Side-chain changes in a nanobody designed against YyaQ

Target, the bacterial protein YyaQ: MNVAANKIGLPSGDEINIVNLKAKPEEIGSLRRIKGIYSAYHMDKEHWISVHLGEIEEALLWELVDESFYLTVKK

Starting nanobody: QVQLQESGGGLVQAGGSLRLSCAASGTDMSLVWFGWYRQAPGKEREFVATINDGGSTTYADSVKGRFTISRDNAKNTVYLQMNSLKPEDTAVYYCAVVAPVSPGSNIYDVYWGQGTQVTVSS

Folding the sequences together gives this model.
């Protein structure tokens, strides 16, 4: 079953592509004010965000990916 | 299950060229976003170049005009052509992929390769 936009708080039943990324808890509130960044779907909302791949500015996506990697890598 | 295989790294003289490859398996290349990152000794990892599922590219300022990212969906491979190499380009280069977690899923994850060493001697 694919994720519909209304599962991340958008006003549509359209299917969307998301990636779940780890983020610093202190930054999540401000990150979610950016178009394309929403409360995590099926992940810990205190440490994760859902990024809408159709809306997100591409350079920002890759900054978030890098941060997510940094926060998850322990080796 | 998405798997990545990087290749093409090595030792090259300053001013030379290398072509890195990142072969992806276990996913539909038309749906994936690729990125190249690098990490030099004692430095934080930095963004190098990306190509999205529509073929749009983005480059770090430090490599613009010298590096070119491209994709060959038929071969499930993304390339990084690195020209006019400088000693400061010395790093481990990592391929990253944003791809569906399973066929038909609209939930994506990030997958990382193991890295390939590029060394540019002066």
């Amino acid at each position: 079953m694919n994720v519909a936009a209304n599962k991340i708080g958008l006003p549509s039943g359209d299917e969307i592509n998301i990636v779940n990324l780890k983020a610093k808890p202190e930054e999540i509130g401000s990150l979610r004010r950016i178009k394309g960044i929403y409360s995590a779907y099926h992940m810990d909302k205190e440490h994760w965000i859902s990024v809408h791949l159709g809306e997100i500015e591409e350079a920002l996506l890759w900054e978030l990916v890098d941060e997510s990697f940094y926060l998850t890598v322990k080796k | 299950q998405v798997q990545l295989q990087e290749s093409g790294g090595g030792l090259v003289q300053a001013g030379g060229s290398l072509r890195l490859s990142c072969a992806a398996s276990g996913t539909d290349m038309s749906l994936v976003w690729f990125g190249w990152y690098r990490q030099a000794p004692g430095k934080e990892r930095e963004f190098v170049a990306t190509i999205n599922d529509g073929g749009s590219t983005t480059y770090a300022d430090s490599v613009k005009g010298r590096f070119t990212i491209s994709r060959d969906n038929a071969k499930n491979t993304v390339y990084l052509q690195m020209n006019s190499l400088k000693p400061e380009d010395t790093a481990v280069y990592y391929c990253a992929v944003v791809a569906p977690v399973s066929p038909g899923s609209n939930i994506y994850d990030v997958y990382w390769g193991q890295g390939t060493q590029v060394t540019v001697s002066s």

The site had a helical part, running from target E58 to F69, and an extended part made of M1 to V3, E15 to L21, and L53. Nanobody CDR1, CDR2 and framework residues faced the helix, while CDR3 lay mainly along the extended part. Numbering is sequential along each chain, not an antibody scheme. All structures and outcomes here were computed, not measured. Each design was built from and compared with the best so far, called the template. Changed residues are always the nanobody's, and their partners are the target's.

The first design was I51->F/A96->N/N106->I. I51 had grazed E58 and A96 had grazed W62, while N106 hydrogen-bonded to N2 and the backbone of V3, I16 and I18. The calculation strongly disfavored it, giving no reliable pose. Isoleucine's side chain cannot hydrogen-bond, a plausible cost, though any of the changes could have been responsible.

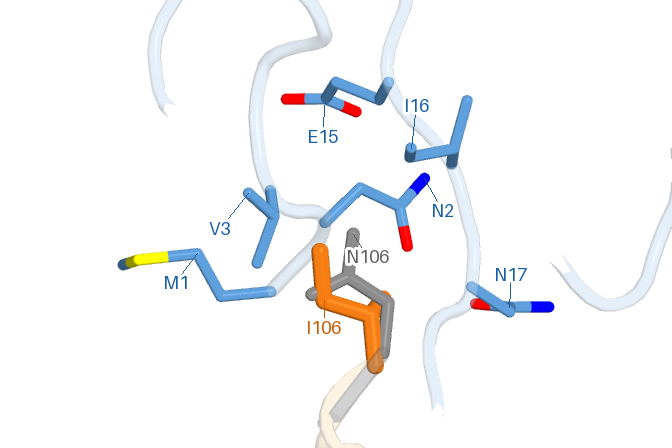
N106->I near target N2, V3, I16 and N17, with the old side chain gray, the new one orange and target residues blue. These views use one predicted model apiece and draw its polar contacts as dashes; a bond that most other predictions lack is treated as absent in the text.

Next came N52->S/A96->S/Y108->F. N52 had hydrogen-bonded to E58, A96 had brushed W62, and Y108 lay against N17, V19 and L53. The modelled interaction was about unchanged. S52 only skimmed E58, while F108 kept the packing and a backbone bond to I18, suggesting that the tyrosine hydroxyl was dispensable.

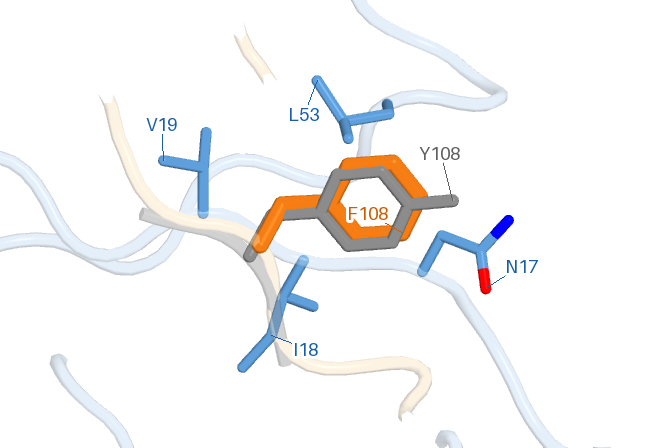
Y108->F beside target N17, I18, V19 and L53.

V98->P/I107->V/D109->E altered CDR3, where V98 had nestled against V19, L53 and W62, I107 met V3 and Y41, and D109 grazed V19. Predicted binding was far weaker, with no dependable pose. Proline may have distorted the loop, but its effect was not isolated.

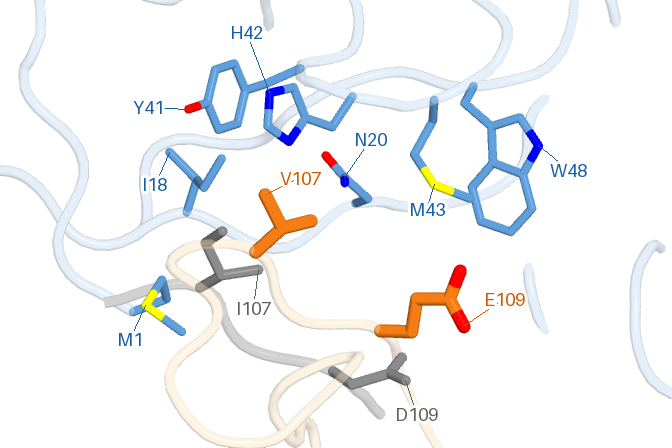
I107->V/D109->E near target M1, I18, N20 and Y41.

G104->K/N106->R replaced a glycine that skimmed N2 and the asparagine bonded to the target backbone. The design scored about level with the template. K104 hardly reached M1, but R106 formed a salt bridge with E15, a hydrogen bond to N17 and backbone bonds with M1 and I18. These may have offset the lost asparagine bonds.

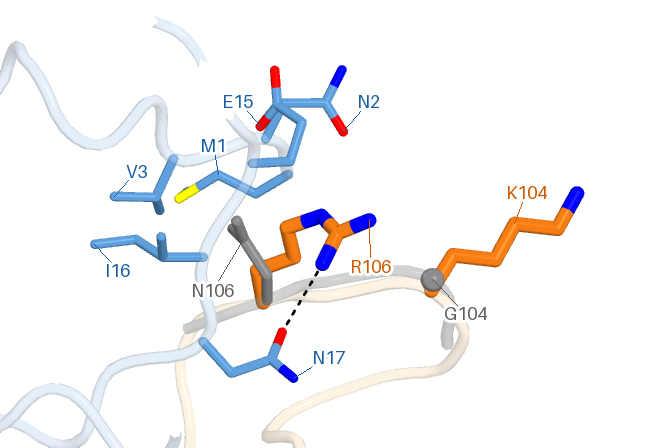
G104->K/N106->R near target M1, E15, I16 and N17.

In M29->I/L31->G/T58->S, only T58 had reached the target, lightly, at E58. The calculation showed no real preference. None of the new residues made a lasting contact, as suited positions at or beyond the interface's edge.

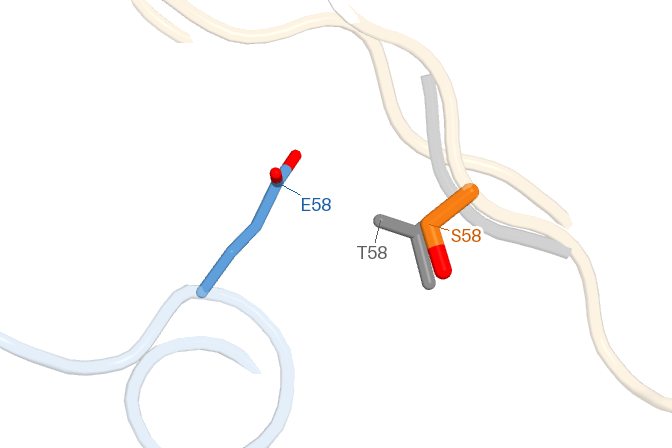
T58->S near target E58.

I51->W/N106->T/Y108->R changed the isoleucine near E58, the bonding asparagine and the ring against V19 and L53. It was far inferior by the score and had no trustworthy pose. A bulky tryptophan, a branched threonine and the loss of the ring were all possible causes.

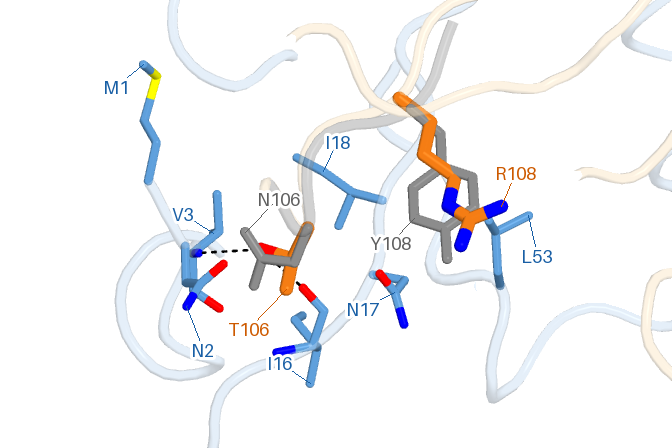
N106->T/Y108->R near target V3, I16, N17, I18 and L53.

For T50->I/N106->L, the threonine had rested on W62 and the asparagine had bonded to V3 and I16. The modelled interaction became much weaker, and no convincing pose emerged. Both changes removed polar groups, which these positions may have needed.

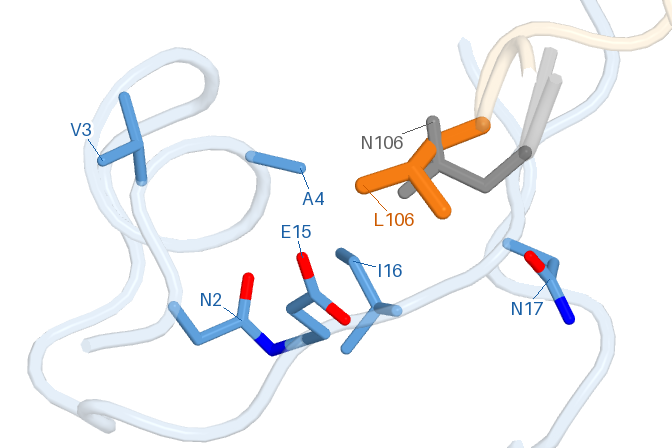
N106->L near target N2, V3, E15, I16 and N17.

N106->K/I107->T replaced that asparagine and its neighbor, which packed against V3 and Y41. The calculation disfavored the pair and left the pose uncertain. Since arginine had been tolerated at 106, positive charge alone seemed an unlikely cause, and lost hydrophobic packing at 107 may have contributed.

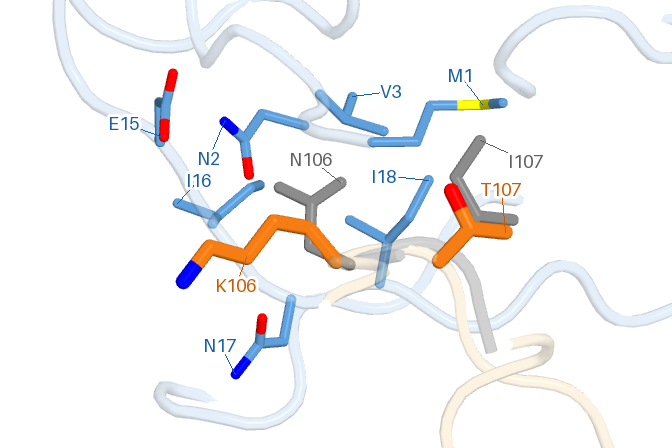
N106->K/I107->T near target M1, V3, E15, I16 and I18.

W33->R removed a CDR1 ring that lay against E58, L61 and W62. This design was predicted to bind more tightly and became the template. R33 formed a salt bridge with E58, packed against L53 and hydrogen-bonded to its backbone. With nothing else changed, the gain belonged to arginine, probably because it satisfied an acid and a backbone carbonyl that tryptophan had left without such partners.

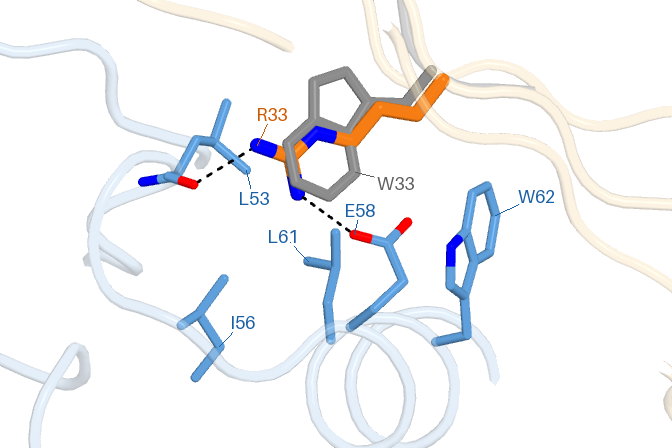
W33->R among target L53, E58, L61 and W62.

R33->Y/Y108->R/D109->N then changed the partner of E58, the ring on N17, V19 and L53, and the aspartate grazing V19. The result was heavily disfavored by the calculation. Y33 lay against E58, L61 and W62 without a salt bridge, R108 lost N17, and nanobody V98 lost L53. Giving up the arginine's polar bonds likely explained part of the drop.

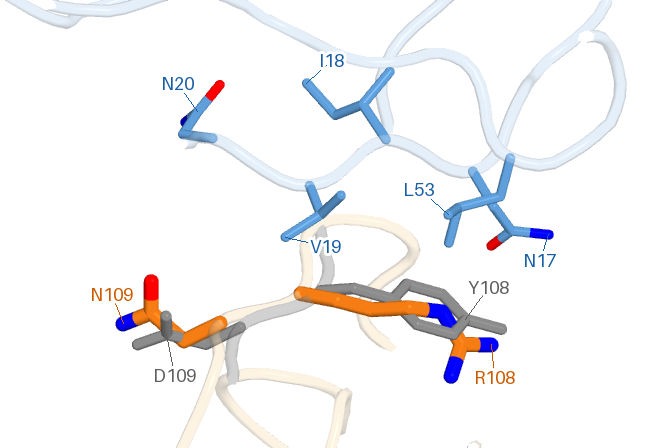
Y108->R/D109->N near target N17, V19, N20 and L53.

L31->D/R33->W/G54->D changed the arginine bonded to E58 and L53, along with two residues lacking stable contacts. Predicted binding weakened sharply. W33 packed against L53, L61 and W62, and neither aspartate engaged the target. Besides the missing salt bridge, added negative charge may have suited this acidic helix poorly.

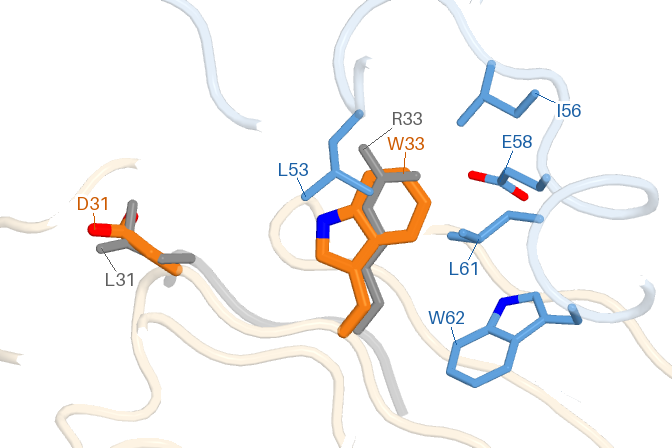
L31->D/R33->W near target L53, E58, L61 and W62.

Before N52->K/N106->F/Y108->T, N52 only brushed E58, N106 bonded to V3, N17 and I18, and Y108 covered V19 and L53. The design proved far inferior by the score. K52 met E58 without a salt bridge, F106 packed widely but kept only its backbone bond to I18, and T108 lost N17 and V19. The extra packing apparently could not repay these losses.

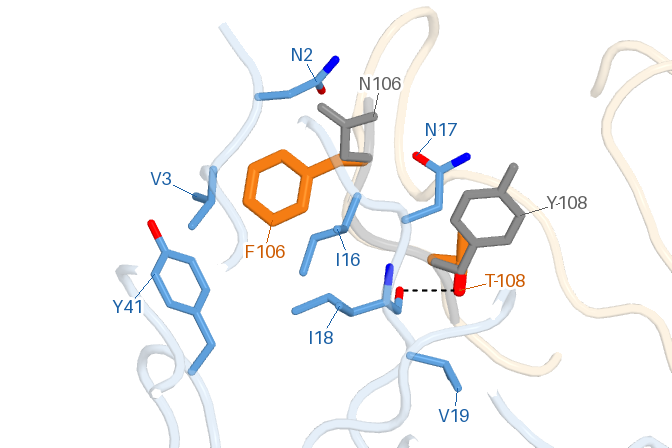
N106->F/Y108->T near target V3, I16, N17, V19 and Y41.

S105->W/N106->S replaced a serine that skimmed M1 and N2 and the asparagine bonded to V3, N17 and I18. The modelled interaction grew stronger, and both changes entered the template. W105 packed against M1, while S106 hydrogen-bonded to the backbone of M1, V3, I16 and I18. Covering the methionine while keeping a polar neighbor probably helped, though the two effects were not separated.

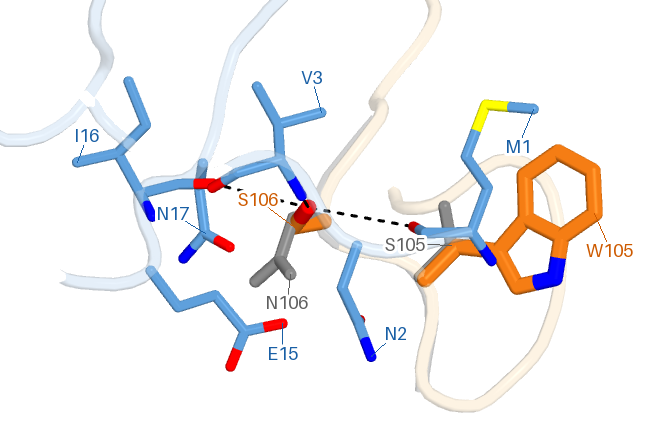
S105->W/N106->S near target M1, V3, E15, I16 and N17.

G35->E put an acid where glycine had lightly touched W62. The calculation disfavored it strongly and found no credible pose. There was probably too little room beside the tryptophan, and burying a charge would have added to the cost.

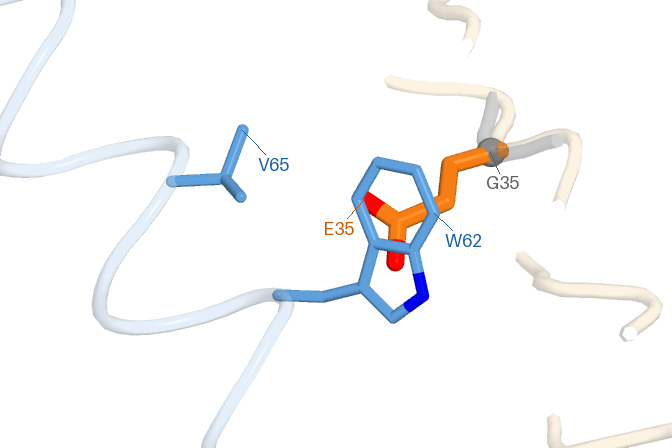
G35->E, overlaid on the template's pose, near target W62 and V65.

In F34->G/T50->S/I107->L, F34 had grazed W62, T50 had packed against it, and I107 met M1, V3 and Y41. The calculation favored this design, making it the template. S50 gained a hydrogen bond to W62, nanobody F47 now packed there too, and L107 lay against M1 and I18. G34 still only grazed W62. The smaller serine may have let the tryptophan seat better.

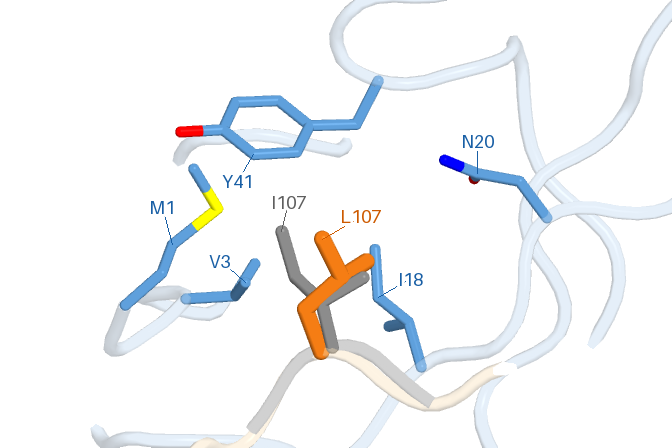
I107->L near target M1, V3, I18 and Y41.

G34->F/S106->N/L107->I restored three starting residues, replacing the glycine near W62, the backbone-bonding serine and the leucine on M1 and I18. Predicted binding stayed about the same, so the template stood. N106 made similar backbone bonds and I107 added V3 and Y41, while nanobody Y108 lost a hydrogen bond to N17. This pointed to the retained W105 and S50 as likelier sources of the two preceding gains, without proving it.

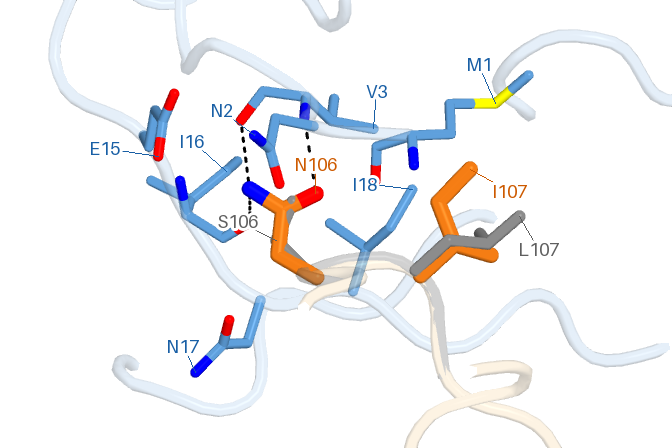
S106->N/L107->I near target M1, V3, I16, N17 and I18.

The best design overall carried W33->R/F34->G/T50->S/S105->W/N106->S/I107->L. It had a confident modelled interface and was predicted to bind far more tightly than the start.

Its sequence: QVQLQESGGGLVQAGGSLRLSCAASGTDMSLVRGGWYRQAPGKEREFVASINDGGSTTYADSVKGRFTISRDNAKNTVYLQMNSLKPEDTAVYYCAVVAPVSPGWSLYDVYWGQGTQVTVSS

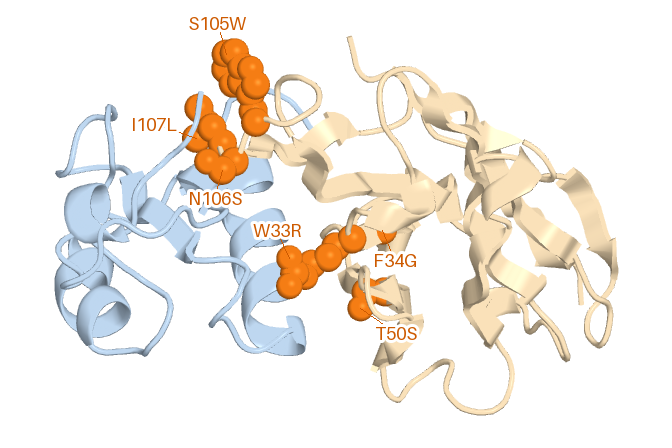
The final complex, with the target pale blue, the nanobody pale orange and side chains that differ from the start as orange spheres.

On the helical side, the predictions favored arginine at nanobody position 33, pairing with target E58 and the L53 backbone. Around target W62 they favored a small hydroxyl at 50 and glycine at 35, alongside nanobody Y37, F47 and V98. Nanobody V110 and W112 covered target V65 and F69, though neither was varied.

Along the extended part, they favored tryptophan at 105 over target M1, serine or asparagine at 106 to bond with the target backbone, leucine or isoleucine at 107, and an aromatic ring at 108 over target V19 and L53. Arginine was tolerated at 106. The clearest thing to avoid was glutamate at 35. Designs that gave up R33, put a hydrophobic or branched residue at 106, or removed the ring at 108 were also disfavored, although those changes always came with others.